User: The target is a BolA family transcriptional regulator.

Target sequence: MNADTIRELIQSGLPGADVRVLGDDGAHFEAVVIAPQFTGRSLVQRHQQVYACLGERMRAEIHALQLRTLSPEEVHKPS

Starting binder: LEEFKKLVKGLSEKEVEELYEKVKDLQISFIFNANDDGEESDEVFLKIMEFFLDLLDVMYNRIKELKAERANQ

The two are predicted to dock like this:
């Protein structure tokens, strides 16, 4: 599994999202997902949406994935 | 977590690999069954996710150690 494949899976499942995935060791990945679909949704709901994009690969191929899920409004305004 | 590290040190490579798969299954089950009833549930969710990642890393690193030991025989 590589970071580009993870990004493609998430992007396919969340059209219009801005997805960045980092993982230089092929085992520990960090993903930042910025999606308009997240507006008004809880963090739990957002994480569930992203993990659903990965399907059985989350179980079989991804060792560790850390997520940051943001609405577009949260990217540079809340702090 | 220290107690878990001690447990894992006592397992064979095969046993650690089997435990890893079971914990992975639990992680996925947790993710898709989590409740979303407020800010406190968000914080608890994130702490539990961090806990799962910690457990999986202990086993992952132990498997790497055991494989490296066999390679040096």
């Amino acid at each position: 599994m590589n970071a580009d494949t993870i990004r493609e899976l998430i992007q396919s499942g969340l059209p219009g999202a801005d997805v960045r995935v980092l993982g230089d060791d092929g085992a520990h990945f960090e993903a930042v997902v910025i999606a308009p679909q997240f507006t008004g949704r809880s963090l739990v709901q957002r994480h569930q949406q992203v993990y659903a994009c990965l399907g059985e690969r989350m179980r079989a191929e991804i060792h560790a994935l850390q997520l940051r899920t943001l609405s577009p409004e949260e990217v540079h305004k809340p702090s | 977590l220290e107690e878990f590290k001690k447990l894992v040190k006592g397992l064979s490579e095969k046993e650690v690999e089997e435990l890893y798969e079971k914990v992975k299954d639990l992680q996925i089950s947790f993710i898709f069954n989590a409740n979303d009833d407020g800010e406190e549930s968000d914080e608890v969710f994130l702490k539990i996710m961090e806990f799962f990642l910690d457990l999986l890393d202990v086993m992952y690193n132990r498997i790497k150690e055991l494989k490296a030991e066999r390679a040096n025989q």

Expert: All structures and edit outcomes here are computed predictions, not measurements.

User: The first round edits the binder with Phe32→Met, Leu53→Met and Leu56→Asp. Phe32 rests against target Tyr51 and Ala52, Leu53 against Ala64, and Leu56 grazes His63. What happens?

Expert: The result is a predicted loss, so the starting design stays. Met53 spreads over target Ala64, Leu65 and Gln66, but Met32 and Asp56 make only faint contact. Reduced packing around target Tyr51 may contribute.

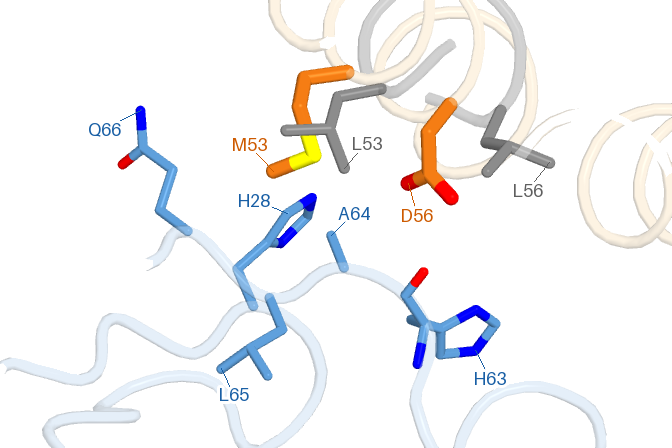
Leu53→Met and Leu56→Asp near target His63 through Gln66, with old side chains gray, new ones orange and target residues blue. Dashes in these pictures mark polar contacts in a single prediction; the text follows the consensus of the predictions, so the two can differ.

User: What about Asp36→Gln? This loop aspartate hydrogen-bonds to target Gln45.

Expert: Predicted stability is about level, and the edit is dropped. Gln36 bonds to target Gln48 instead, plausibly an even trade.

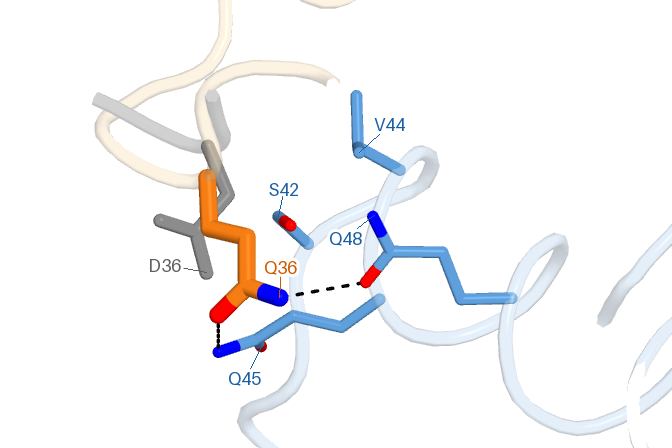
Asp36→Gln beside target Val44, Gln45 and Gln48.

User: Next come Phe32→Met, Asp36→Ser and Met49→Glu. Phe32 and Met49 lie against target Tyr51, while Asp36 bonds to Gln45.

Expert: Together they bring a predicted gain and carry forward. Glu49, in helix 3, hydrogen-bonds to target His47 and Tyr51, Ser36 meets Val44, and Met32 makes little contact. A carboxylate probably suits those polar rings, though its effect is not isolated.

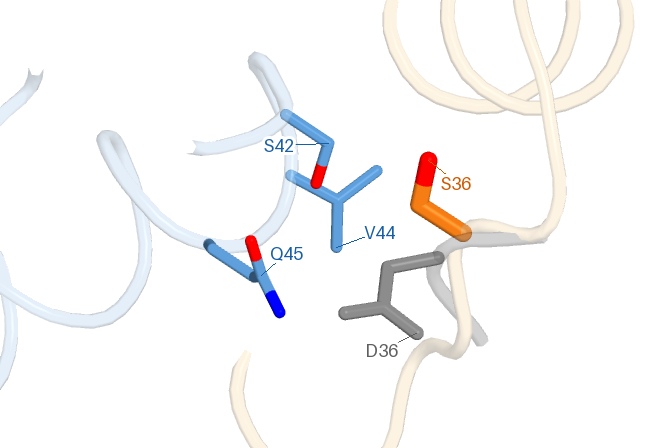
Asp36→Ser beside target Ser42, Val44 and Gln45.

User: And Glu21→Arg, Ile31→Val and Glu50→Gln? Glu21 forms a salt bridge with target Arg59, Ile31 contacts Gln48 and Tyr51, and Glu50 has no lasting partner.

Expert: This set is predicted to stabilize the complex, giving the best design so far. Val31 keeps the backbone bond to target Gln48 and nestles against His47, Gln48 and Tyr51, while Gln50 bonds to Gln66. These contacts may outweigh the lost salt bridge.

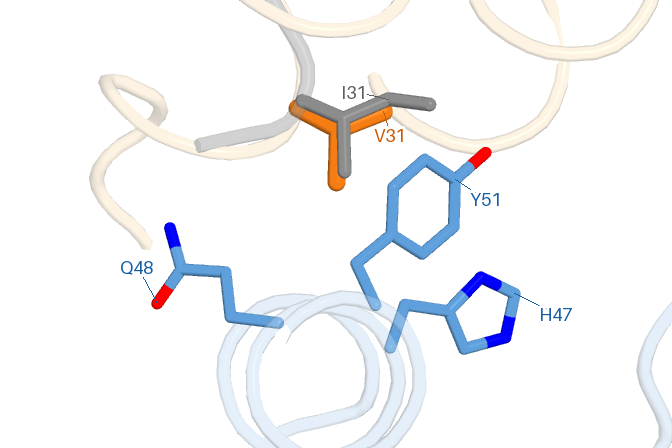
Ile31→Val among target His47, Gln48 and Tyr51.

User: How do Lys24→Pro, Gln27→Asp and Ile28→Val fare in helix 2? Lys24 bonds to the target backbone at Met58, Ile62 and His63, Gln27 bonds to Tyr51, and Ile28 covers Met58 and Arg59.

Expert: They cause a large predicted loss. Val28 still packs, but the hydrogen bonds from binder positions 24 and 27 disappear. Proline cannot donate to backbone carbonyls and may also distort the helix.

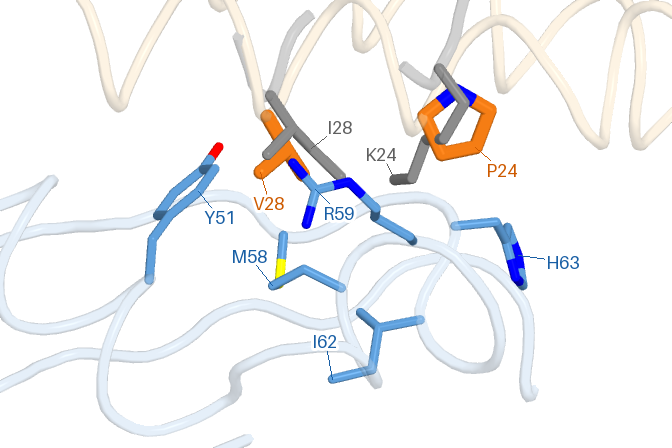
Lys24→Pro and Ile28→Val near target Tyr51, Met58, Arg59, Ile62 and His63.

User: What does Leu53→Lys do? In the best design so far, Leu53 only brushes target Ala64, Leu65 and Gln66.

Expert: The prediction hardly moves, so leucine stays. Lys53 bonds to the backbone of target Leu65, perhaps just repaying the cost of drawing its charge out of water.

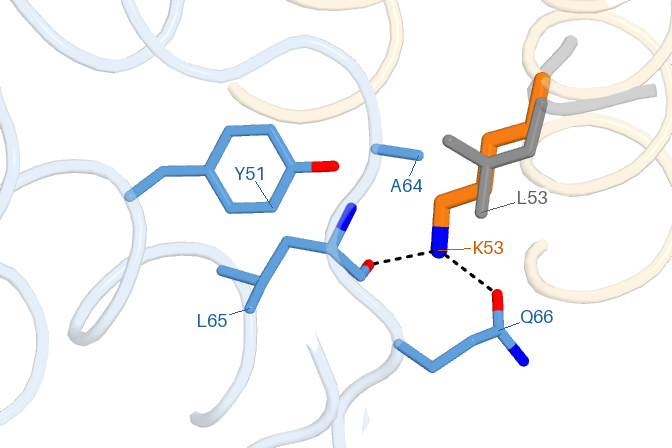
Leu53→Lys beside target Ala64, Leu65 and Gln66.

User: This round combines Ala34→Tyr, Asp57→Ala and Tyr60→Ser. Ala34's backbone bonds to target Gln48, Asp57 bonds to His28 and His63, and Tyr60 leans on those histidines and Ala27.

Expert: The combination is predicted to destabilize the complex greatly. Tyr34 keeps its backbone bond and reaches target Val44, and Ser60 bonds to His28. Stripping both a carboxylate and an aromatic ring from the histidines is the likely cost.

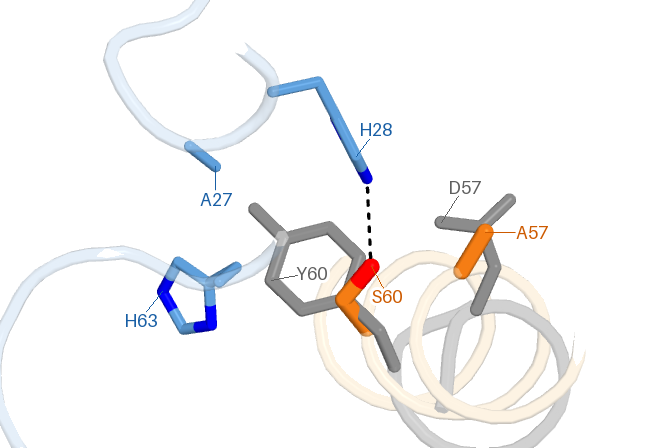
Tyr60→Ser and Asp57→Ala near target Ala27, His28 and His63.

User: And Gln27→Ala alone? Gln27 hydrogen-bonds to target Tyr51.

Expert: That is a predicted gain, and it carries forward. Ala27 has no persistent target contact, while binder Leu53 settles onto target Ala64. The contacts don't clearly explain the gain, but alanine's preference for helices may steady helix 2.

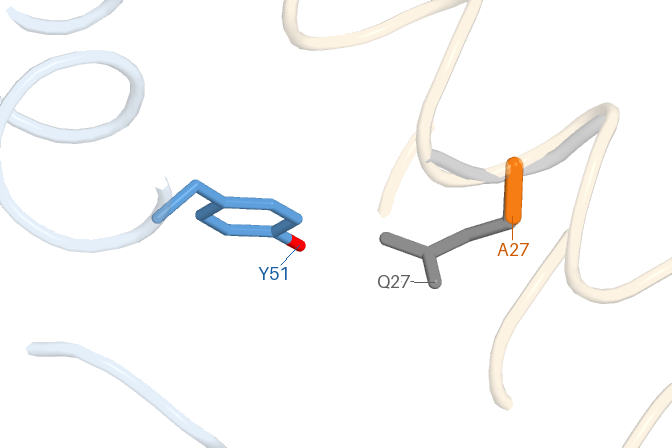
Gln27→Ala beside target Tyr51.

User: Next are Glu18→Lys, Lys24→Gln and Leu53→Lys. Glu18 has no regular partner, Lys24 bonds to the target backbone, and Leu53 touches target Ala64.

Expert: A predicted loss follows. Gln24 bonds to target Arg59 instead, Lys53 reaches Ile62 and the Leu65 backbone, and Lys18 stays free. Binder Tyr20 also loses target His63, suggesting a weakened hold on that loop.

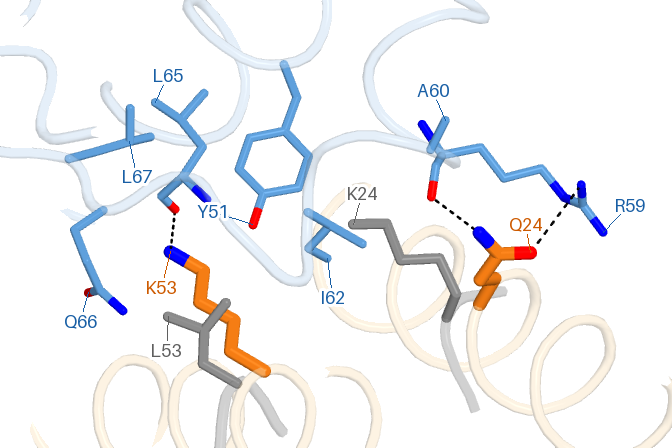
Lys24→Gln and Leu53→Lys near target Arg59, Ile62 and Leu65.

User: What if Lys24→Gln and Leu53→Lys come with Glu15→Gln instead? Glu15 also lacks a target partner.

Expert: This too is predicted to destabilize the complex. Lys53 additionally bonds to target Tyr51, but Gln24 again shifts to Arg59 and binder Tyr20 leaves His63. The shared edits are the likelier cause.

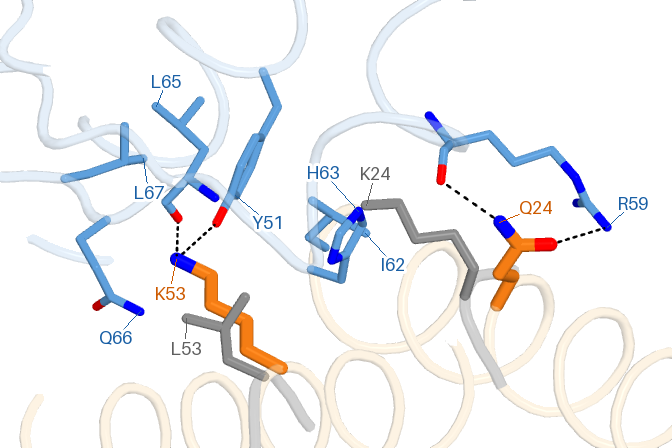
Leu53→Lys and Lys24→Gln near target Tyr51, Arg59, His63 and Leu65.

User: Now Lys24→Gln joins Val31→Ile and Lys67→Glu. Lys24 holds the target backbone, Val31 meets target His47, Gln48 and Tyr51, and Lys67 has no stable contact.

Expert: The round ends in a predicted loss. Ile31 packs against target Tyr51 and Met58, Gln24 bonds to Arg59, and binder Tyr20 again loses His63. That recurring pattern casts suspicion on Gln24.

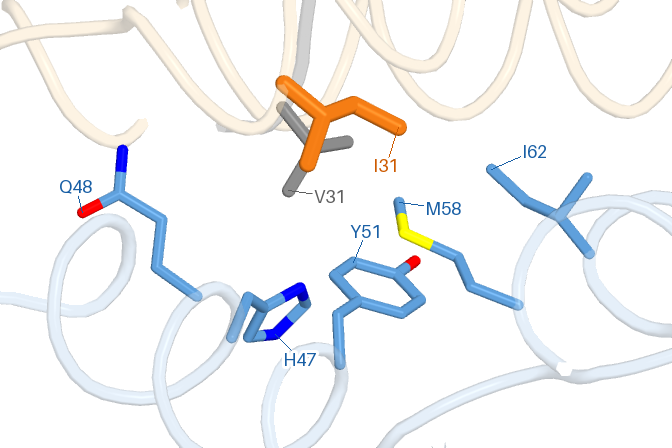
Val31→Ile among target His47, Gln48, Tyr51 and Met58.

User: What about Tyr20→Asn? The tyrosine both lies against target His63 and hydrogen-bonds to it.

Expert: The predicted loss is large. Asn20 scarcely reaches His63, and binder Asp57 loses its bond to that histidine too. Asparagine is polar but probably too short to replace the ring and its hydroxyl.

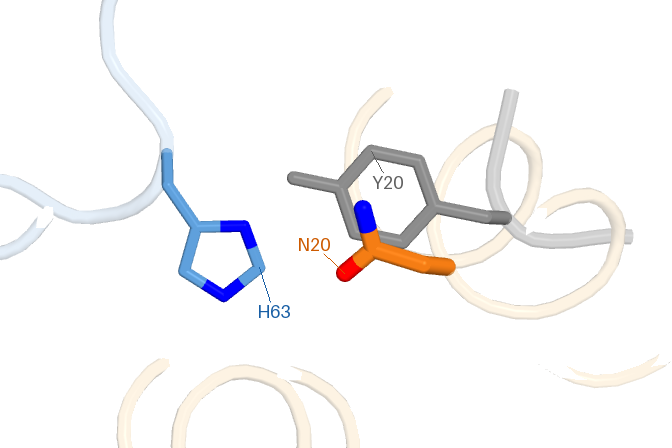
Tyr20→Asn beside target His63.

User: And Lys24→Gln by itself, where lysine bonds to the backbone of target Met58, Ile62 and His63?

Expert: It is predicted to destabilize the complex sharply. Gln24 touches target Ile62 and bonds to the Arg59 backbone instead. A neutral amide apparently cannot match lysine's long, charged side chain among those carbonyls.

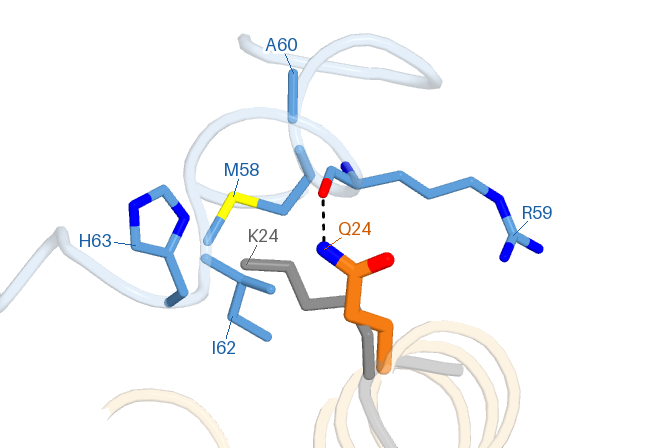
Lys24→Gln near target Met58, Arg59, Ile62 and His63.

User: How does Leu53→Lys fare alone, now that the leucine rests on target Ala64?

Expert: There is no clear predicted change, so it is not kept. The bond to the backbone of target Leu65 reappears, seemingly balancing the lost packing.

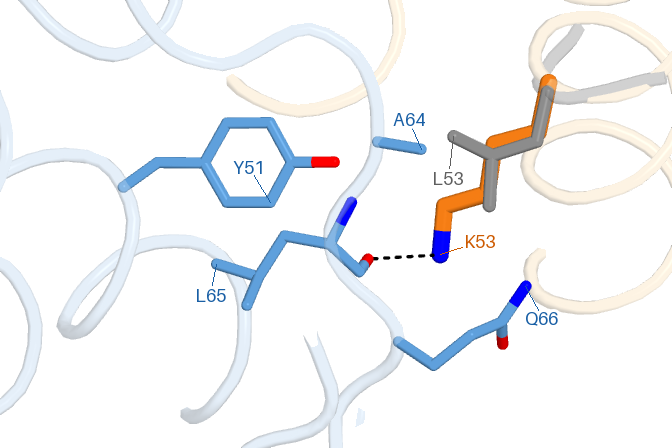
Leu53→Lys near target Tyr51, Ala64, Leu65 and Gln66.

User: Suppose Lys6→Arg and Asn72→Lys accompany Leu53→Lys. Neither Lys6 nor Asn72 consistently touches the target.

Expert: Predicted stability again stays much the same, and nothing carries forward. Lys53 bonds to target Leu65 as before, while Arg6 and Lys72 find no partner and probably matter little.

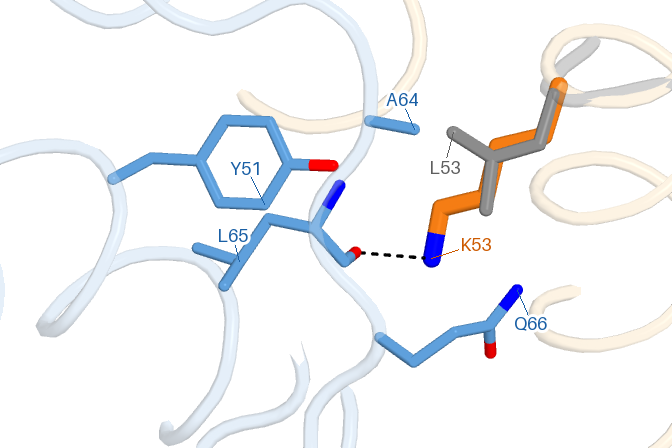
Leu53→Lys alongside target Ala64, Leu65 and Gln66.

User: Then come Asp25→Lys, Asp42→Asn and Leu53→Met. Asp25 grazes target Arg59, Asp42 bonds to the Leu43 backbone, and Leu53 meets Ala64.

Expert: These are roughly neutral in the prediction and are set aside. Asn42 loses the bond but still touches target Leu43, Met53 moves to Gln66, and Lys25 is unengaged. These positions seem tolerant, although opposing effects could cancel.

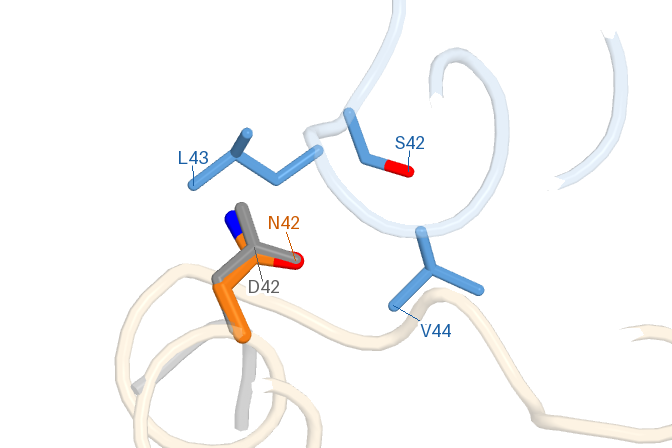
Asp42→Asn beside target Ser42, Leu43 and Val44.

User: What of Ile28→Val, Ala34→Gly and Leu53→Glu? Ile28 covers target Tyr51, Met58 and Arg59, Ala34's backbone bonds to Gln48, and Leu53 touches Ala64.

Expert: They amount to a predicted loss. Val28 and Gly34 retain their partners, but Glu53 only skims the target, and binder Met32 stops packing against target Gln48. Thinner packing or a more flexible loop could be responsible.

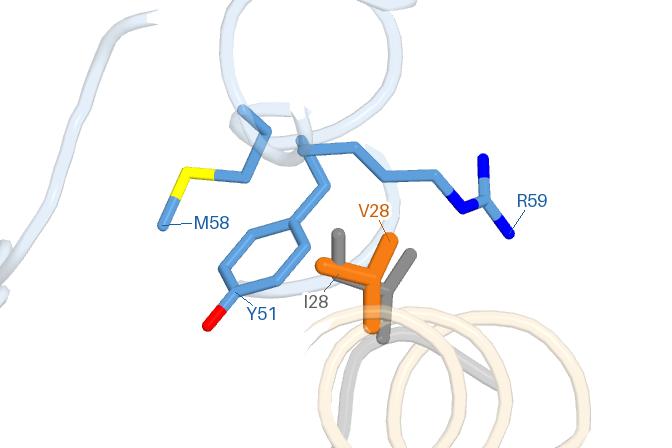
Ile28→Val among target Tyr51, Met58 and Arg59.

User: And Tyr20→Pro, at the tyrosine that packs and bonds with target His63?

Expert: This is predicted to destabilize the complex severely. Pro20 makes no lasting contact, and binder Lys24 trades its bonds to the backbone of target Met58 and His63 for that of Arg59. Removing the ring probably hurts, as with asparagine, and proline may also bend helix 2.

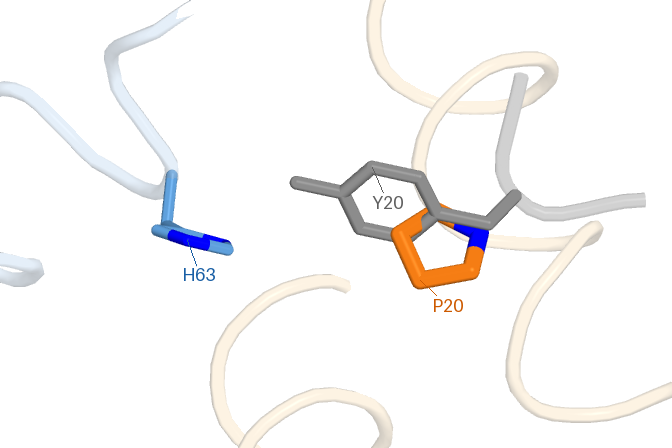
Tyr20→Pro beside target His63.

User: Which design is best overall, and what does this target want from a binder?

Expert: The best carries Glu21→Arg, Gln27→Ala, Ile31→Val, Phe32→Met, Asp36→Ser, Met49→Glu and Glu50→Gln. It shows a large predicted gain over the start, with a confidently modelled interface.

Final binder: LEEFKKLVKGLSEKEVEELYRKVKDLAISFVMNANSDGEESDEVFLKIEQFFLDLLDVMYNRIKELKAERANQ

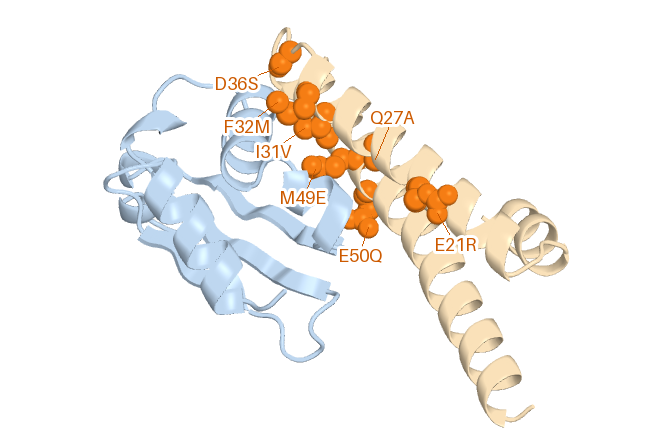
The whole final complex, with the target pale blue, the binder pale orange and side chains that differ from the start as orange spheres.

The predictions most clearly favor a firm hold on the target's His63 loop: an aromatic, hydrogen-bonding tyrosine at binder position 20 and a lysine at 24 to reach the backbone carbonyls. Binder Asp57 and Tyr60 appear to help by giving target His28 and His63 a carboxylate and a ring, though they are only changed together.

Along the target helix bearing His47, Gln48 and Tyr51, the favored design offers nonpolar Ile28, Val31 and Met32, plus Glu49 as a hydrogen-bond acceptor. Binder Ser36 and Gln50 extend the interface to target Val44 and Gln66. All of that evidence comes from grouped edits, whereas alanine at binder position 27 is favored on its own. Position 53 accepts leucine or lysine about equally.

The predictions disfavor asparagine or proline at binder position 20, glutamine at 24, and probably proline at 24 or small side chains at 57 and 60. They give little reason to add hydrogen bonds for their own sake, especially at the expense of contacts around target His63.